# Mutating a minibinder against acylphosphatase

The target was acylphosphatase from Chromohalobacter salexigens.

Target sequence: MHDRCLKAWVTGRVQGVGFRAATRDQALTAGVTGYARNLPDGRVEVLLCGESSAVDRVVRWLWQGPPASRVTHVECEQAEDPPPGTFELG

Starting binder sequence: SKIEMYLVNFLALLSDEEEKKFKENEGKISEEEIKKLGKIGQKILRYQALKKNGEKPDFSIEKDLKELKKIVKKFLTKEETEKFIKSLQ

Structure prediction before any mutation:
């Protein structure tokens, strides 16, 4: 099993632009679980857990974001969190 | 692991078919090349994101694309390599 769980921090104009909902849509389509939540500093924190190629596709999408967003950076780290069974918004 | 995290941004540039070929040929790629792929991948993704935003990046990826071309030829054909590199520009 080559499942992957990673945490990503998305920087840019990424809050108030539908980013978290769009991320959930991408994750659900790819069969990826996790969460997307706004941070007080303006970033969006994303947990992505699933099959490695599916997670990689969502990471590629995070760099683009929905049309109203303006992504400037995505930083990724291996996550120690237990994989959730769903994809939550926070 | 650490090696997988270095590669996340590079793997994000690949199609599913290209990623499969990479994994089948991973033994041909040195640890130093893996770290280069990760750095190059992140830089290319940021370049593409800035362009999507309507901005002009203040850095070039020309040298990065040349280095990437040398490495991906280890698992892609000449035609596949040229198509891949063109897709990033």
């Amino acid at each position: 099993m080559h499942d992957r769980c990673l945490k990503a921090w998305v920087t840019g104009r990424v809050q108030g632009v539908g980013f978290r909902a769009a991320t959930r849509d991408q994750a659900l389509t790819a069969g990826v679980t996790g969460y997307a939540r706004n941070l007080p500093d303006g970033r969006v924190e994303v947990l992505l857990c699933g099959e490695s190629s599916a997670v990689d596709r969502v990471v590629r999408w995070l760099w683009q974001g929905p049309p109203a967003s303006r992504v400037t950076h995505v930083e990724c780290e291996q996550a120690e969190d237990p994989p959730p069974g769903t994809f939550e918004l926070g | 692991s650490k090696i997988e995290m270095y590669l996340v941004n590079f793997l994000a540039l690949l199609s599913d078919e290209e990623e499969k070929k990479f994994k089948e040929n991973e033994g041909k790629i040195s640890e130093e090349e893996i770290k280069k792929l990760g750095k190059i991948g992140q830089k290319i993704l940021r370049y593409q994101a800035l362009k999507k935003n309507g901005e002009k990046p203040d850095f070039s990826i020309e040298k990065d694309l040349k280095e990437l071309k040398k490495i991906v030829k280890k698992f892609l054909t000449k035609e596949e390599t040229e198509k891949f590199i063109k897709s990033l520009q």

All structures and binding effects described here were predicted by computer, and none was measured.

## 1. Glu4→Gln

Glu4, in the binder's first helix, only grazed the target's Arg4. Replacing it with glutamine left predicted binding essentially unchanged, so the starting design remained the current lead. Gln4 made no lasting contact with the target, which suggests that the negative charge here had contributed little.

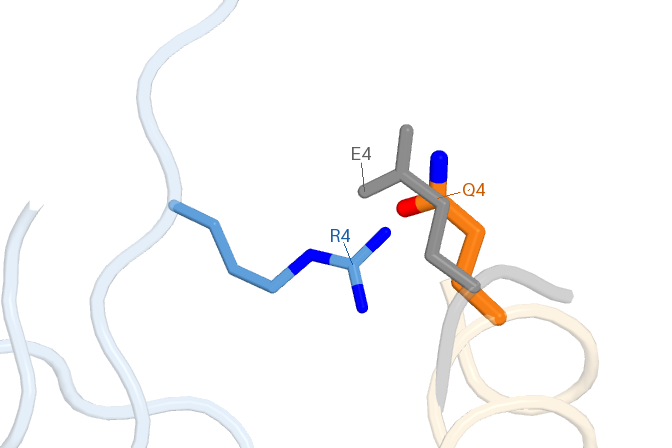
Glu4→Gln beside target Arg4, with the old side chain in gray, the new one in orange and target residues in blue. Only one of the repeated predictions is pictured each time, with dashes for its possible hydrogen bonds; the description keeps to bonds found in a majority of the models.

## 2. Glu55→Lys

This mutation reversed the charge of Glu55, a binder loop residue that formed a salt bridge with target Arg70. The result was a large predicted loss. The variant could not be placed reliably on the target, probably because an attractive pair had become two repelling positive charges.

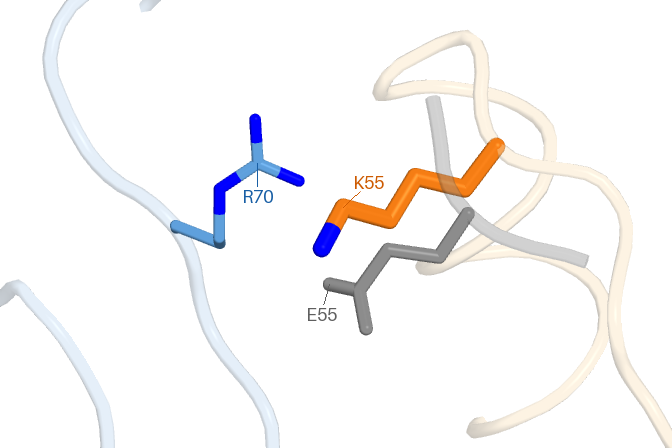
Glu55→Lys beside target Arg70.

## 3. Leu13→Val

Binder Leu13, in helix 1, made a backbone hydrogen bond to target Arg60. Valine here was predicted to diminish binding. Val13 had no stable contact, and the salt bridge from binder Asp16 to target Arg57 was among several interactions lost, although others appeared. Valine's branched side chain suits helices less well and may have shifted this stretch of backbone.

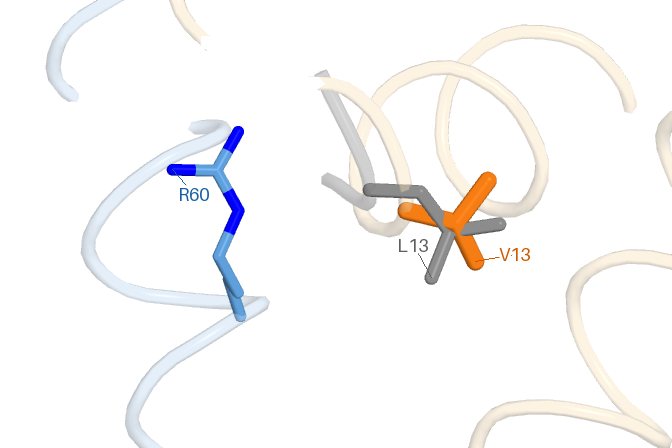
Leu13→Val beside target Arg60.

## 4. Gln42→Leu/Arg46→Lys

In the binder's third helix, Gln42 lay against target Trp63 and His73, and Arg46 against Trp63. Changing both gave a predicted gain, and this variant became the current lead.

Both new side chains rested on Trp63, and Lys46 took over the His73 contact, while helix 1 gave up some interactions. Leucine plausibly suits the broad tryptophan ring better than a polar amide does, but neither mutation was tested alone.

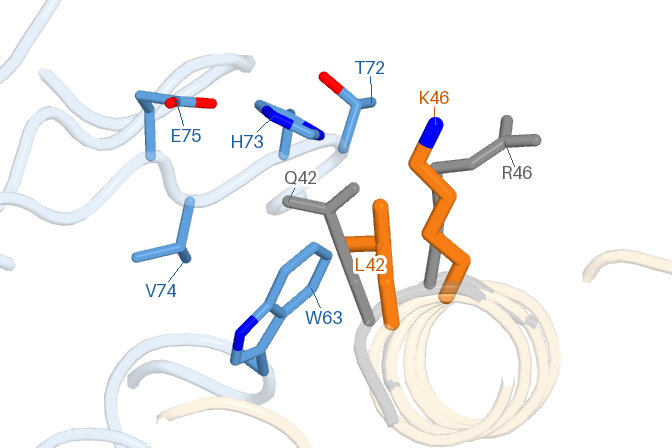
Gln42→Leu/Arg46→Lys with target Trp63 and the stretch from Thr72 to Glu75.

## 5. Ser1→Asn/Val8→Gln

At the binder's N-terminus, Ser1 brushed target Gln78, while Val8 in helix 1 made light contact with target Arg4, Leu6 and Cys76. This pair of mutations was predicted to diminish binding sharply. No dependable complex emerged. A polar glutamine may fit poorly beside the nonpolar Leu6 and Cys76, though Asn1 could share the blame.

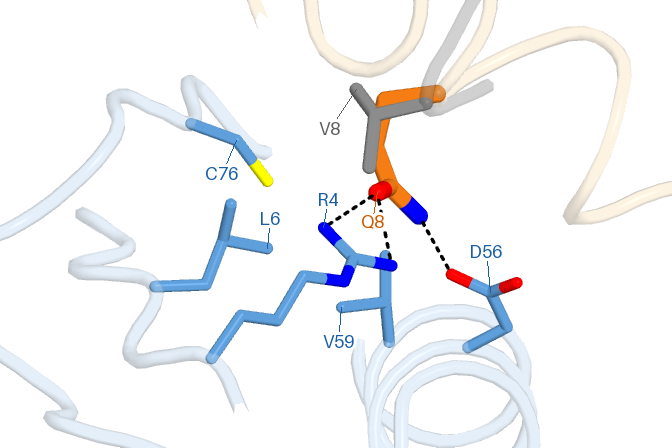
Val8→Gln among target Arg4, Leu6, Asp56, Val59 and Cys76.

## 6. Glu19→Thr/Leu45→Ile

Binder Glu19, in helix 2, touched target Ser53 and sat near the similarly charged Asp56. Binder Leu45, in helix 3, leaned on target Trp63. Together the mutations produced a predicted loss.

Ile45 reached both Trp63 and Arg60 of the target, but Thr19 fell out of contact, and binder Lys23 lost its hydrogen bond to target Ser52. Both new residues branch close to the backbone, which may have strained their helices.

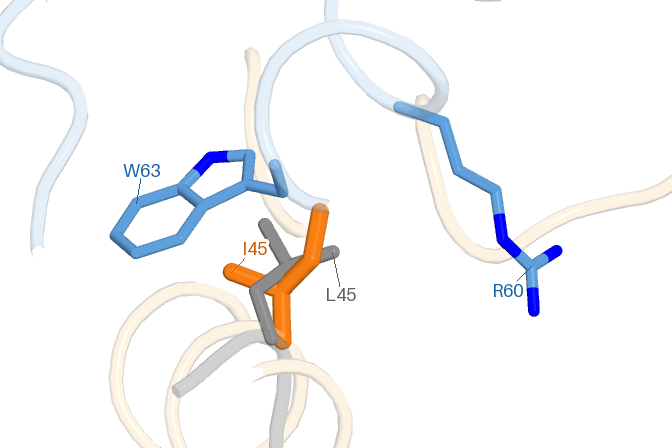
Leu45→Ile beside target Arg60 and Trp63.

## 7. Ala49→Phe/Glu55→Tyr

Aromatic rings replaced binder Ala49, which sat against target Trp63 from helix 3, and binder Glu55, the partner of target Arg70. A large predicted loss followed, with no trustworthy binding arrangement. Tyrosine cannot supply the salt bridge, and phenylalanine may be too big for the space alanine occupied. Either could account for the result.

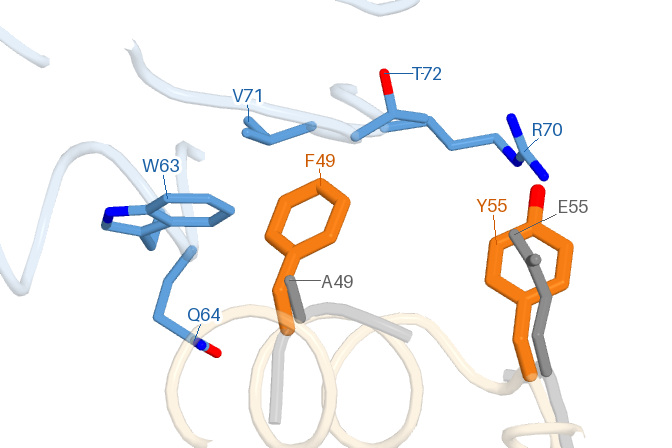
Ala49→Phe/Glu55→Tyr laid onto the earlier design's pose, near target Trp63, Gln64 and Arg70.

## 8. Asn53→Gly/Lys66→Glu

Binder Asn53, in helix 3, rested on target Arg70 and hydrogen-bonded to the backbone of target Val71. Lys66, in the binder's fourth helix, had no regular partner on the target. The variant was predicted to diminish binding greatly.

Gly53 made a backbone hydrogen bond to Arg70, but the Val71 bond vanished, as did those from binder Lys52 to the backbone of target Pro66 and Ser69. Flexible glycine probably loosened this polar network, although an effect of Glu66 cannot be excluded.

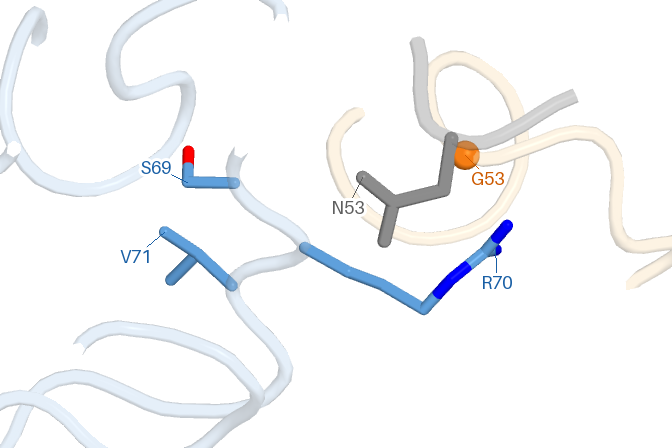
Asn53→Gly with target Ser69, Arg70 and Val71.

## 9. Leu13→Phe/Ala49→Ile

This variant enlarged two binder residues: Leu13, with its backbone bond to target Arg60, and Ala49, next to target Trp63. The predicted loss was large, and the binder's position became uncertain. As in variant 7, extra bulk at position 49 may have crowded Trp63, but both times a second mutation clouded the picture.

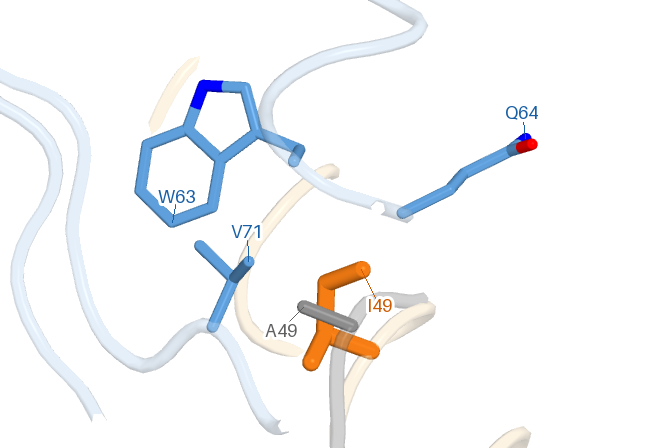
Ala49→Ile near target Trp63, Gln64 and Val71.

## 10. Ala12→Glu/Glu55→Gln

Binder Ala12, in helix 1, nestled against target Arg60, and binder Glu55 paired with target Arg70. Mutating both brought a steep predicted loss. There was no reliable complex to inspect. Glutamine keeps roughly the shape of Glu55 without its charge, again hinting that the salt bridge mattered, while Glu12 may have been too large for a snug site.

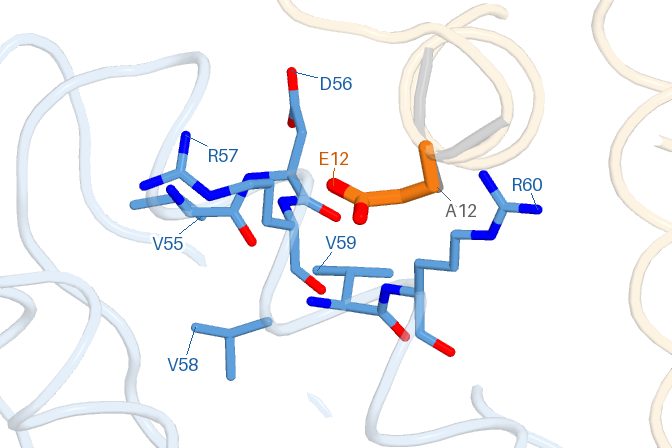
Ala12→Glu laid onto the earlier design's pose, beside target residues Val55 to Arg60.

## 11. Lys23→Arg/Leu45→Tyr

From helix 2, binder Lys23 donated a hydrogen bond to target Ser52, while binder Leu45 contacted target Trp63. The larger replacements were predicted to diminish binding severely, and no convincing placement was found. Arginine preserves lysine's charge, so the rigid tyrosine ring beside Trp63 seems the likelier cause, though this pair cannot prove it.

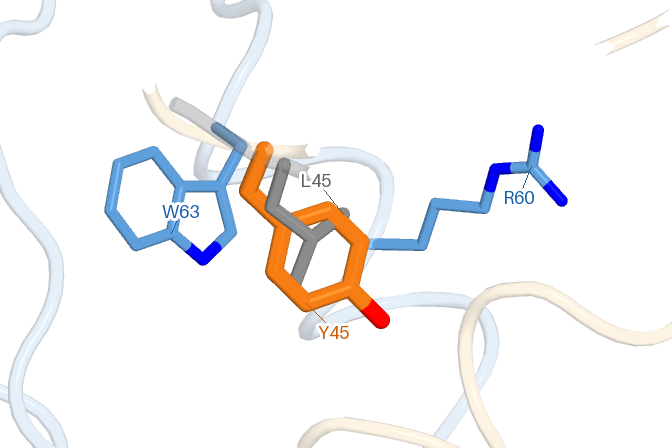
Leu45→Tyr beside target Arg60 and Trp63.

## 12. Asn53→Met

Here the only change was at binder Asn53, which contacted target Arg70 and the backbone of Val71. Methionine caused a large predicted loss and left the binding geometry unresolved. Its longer, nonpolar side chain cannot reproduce the amide's hydrogen bond, suggesting that this site depends on a short polar group.

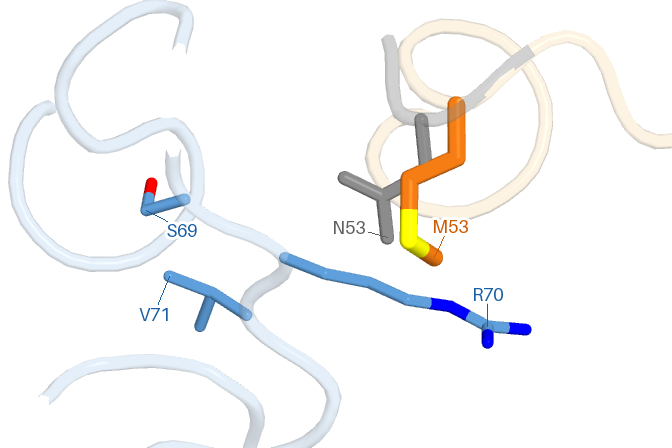
Asn53→Met with target Ser69, Arg70 and Val71.

## 13. Glu4→Pro/Leu45→Tyr

Binder Glu4 skimmed target Arg4, and binder Leu45 lay on target Trp63. Proline and tyrosine in their places gave a heavy predicted loss.

Pro4 made no persistent contact, while Tyr45 touched target Arg60 and Trp63. Helix 1 gained some contacts, but binder Met5 left target Leu6, and binder Lys52 lost its bond to target Pro66. The ring may have nudged the binder out of position, and proline may have disturbed helix 1.

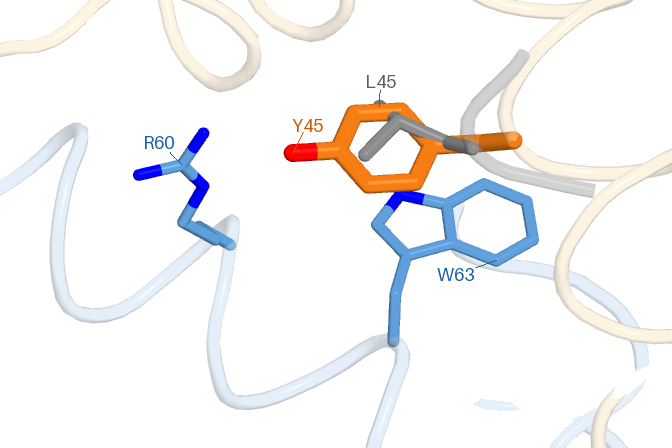
Leu45→Tyr with target Arg60 and Trp63.

## 14. Glu4→Leu/Glu19→Leu

Leucines replaced two binder glutamates: Glu4, at the fringe of target Arg4, and Glu19, beside target Ser53 and Asp56. The swap was predicted to diminish binding. Leu4 had no stable partner, and Leu19 still touched Ser53. These small contact changes explain little, though greasy side chains may be poorly suited to such polar surroundings.

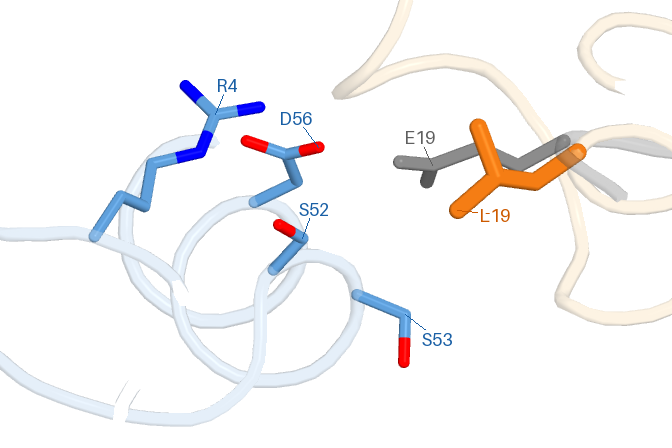
Glu19→Leu near target Arg4, Ser52, Ser53 and Asp56.

## 15. Lys46→Asp/Asn53→Pro

Both mutations fell in the binder's third helix, where Lys46 lay along target Trp63 and His73, and Asn53 engaged target Arg70 and Val71. The outcome was a large predicted loss, without a credible bound structure. Aspartate lacks lysine's long hydrocarbon stem, and proline removes the side-chain amide and tends to distort helices, so both could have contributed.

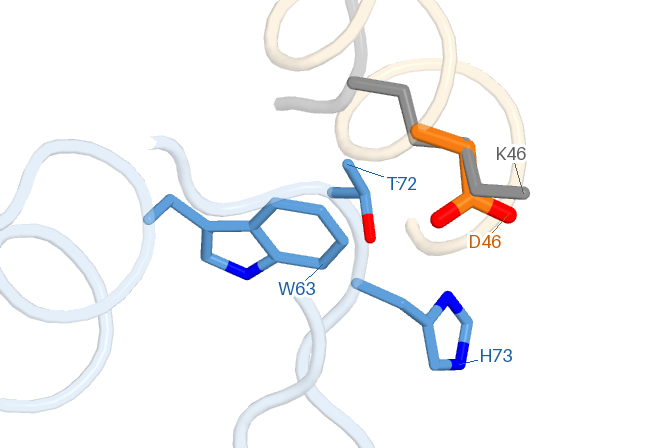
Lys46→Asp near target Trp63, Thr72 and His73.

## 16. Glu19→Arg/Leu45→Trp

This variant reversed the charge of binder Glu19, near target Ser53 and Asp56, and enlarged binder Leu45, on target Trp63. It was predicted to diminish binding substantially.

Arg19 did form a salt bridge with Asp56, but it also approached the positive target Arg4. Trp45 contacted target Arg60 and Trp63, while binder Met5, Leu13 and Lys23 lost their respective links to target Leu6, Arg60 and Ser52. The bulky newcomers apparently disrupted more than they added.

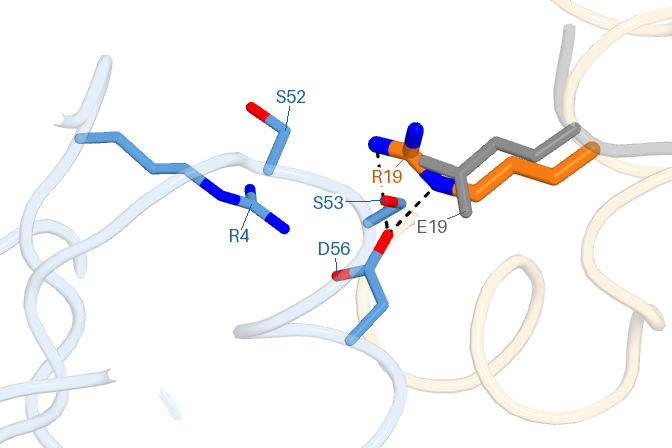
Glu19→Arg near target Arg4, Ser52, Ser53 and Asp56.

## 17. Glu19→Ser/Asp58→Lys

Binder Glu19 touched target Ser53 close to Asp56, whereas Asp58, in a binder loop, had no consistent target contact. The two mutations were predicted to boost binding, and both were carried into the current lead.

Neither new residue held on to the target, and the bond from binder Lys23 to target Ser52 disappeared. Serine may have eased repulsion from Asp56 without adding bulk. However, variants 6, 14 and 16 also removed that charge and fared worse with their partner mutations, so Lys58 might be responsible instead.

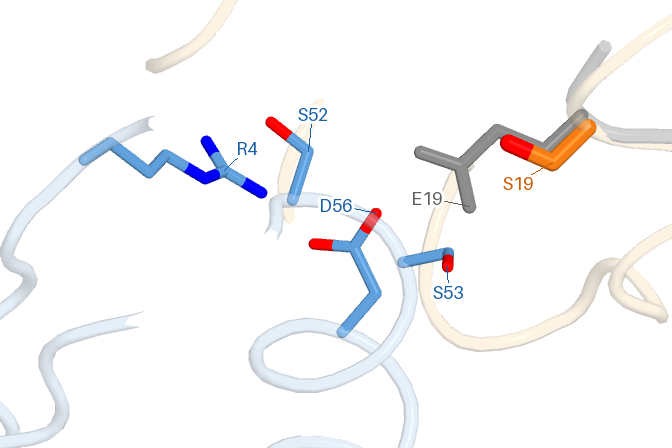
Glu19→Ser near target Arg4, Ser52, Ser53 and Asp56.

## 18. Tyr6→Glu

Tyr6, in the binder's first helix, made no sustained contact with the target. Glutamate there yielded a predicted gain, making this variant the current lead. Glu6 also stayed out of contact, although binder Lys23 regained its hydrogen bond to target Ser52. The effect was presumably indirect, and the contacts do not show how it arose.

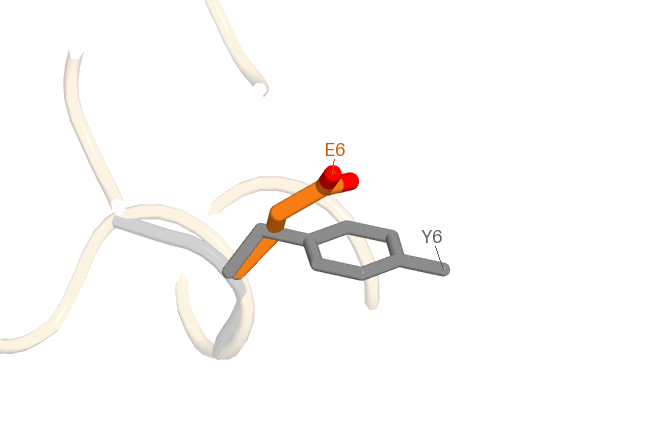
Tyr6→Glu, with no target residue near enough to be drawn.

## The final design

Variant 18 was the best overall, with a large predicted gain over the start. It carried Tyr6→Glu/Glu19→Ser/Gln42→Leu/Arg46→Lys/Asp58→Lys.

Final binder sequence: SKIEMELVNFLALLSDEESKKFKENEGKISEEEIKKLGKIGLKILKYQALKKNGEKPKFSIEKDLKELKKIVKKFLTKEETEKFIKSLQ

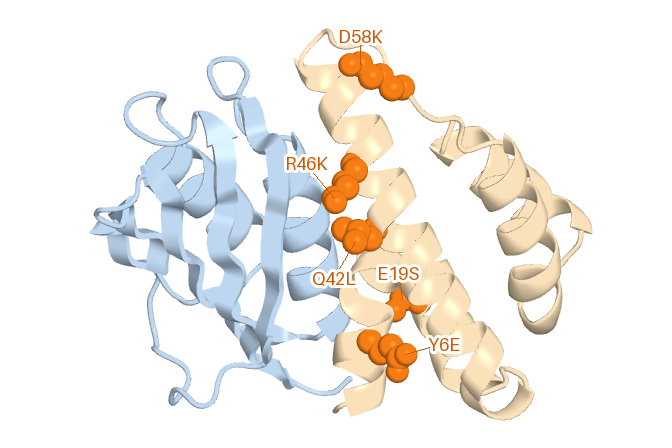
The final complex, with the target in pale blue, the binder in pale orange and side chains that differ from the start as orange spheres.

## What this target wants from a binder

The predictions favor a close-fitting, nonaromatic surface around target Trp63, supplied by binder Leu42, Leu45, Ala49 and the stem of Lys46. Every variant with a ring at position 45 or a larger residue at 49 showed a large predicted loss, although each carried a second mutation.

Next to that patch, they favor precise polar contacts: binder Lys52 bonding to the backbone of target Gln64, Pro66 and Ser69, binder Asn53 to the backbone of target Val71, and binder Glu55 pairing with target Arg70. Single mutations gave the clearest warnings here, against a long nonpolar residue at 53 and a positive charge at 55.

Along helix 1, the best model kept nonpolar Met5 and Val8 on the target's strands around Cys76, and small Ala12 against target Val59 and Arg60. Binder Glu4 and Asp16 formed salt bridges with target Arg4 and Arg57, though the charge at 4 seemed dispensable in the starting design. In helix 2, Lys23 hydrogen-bonded to target Ser52.

Elsewhere on the binder, the predictions favor leucine over valine at 13, glutamate over tyrosine at 6, and serine at 19 together with lysine at 58. They argue for caution with proline or glycine in the contacting helices, and with bulky residues that gain new contacts at the expense of existing ones.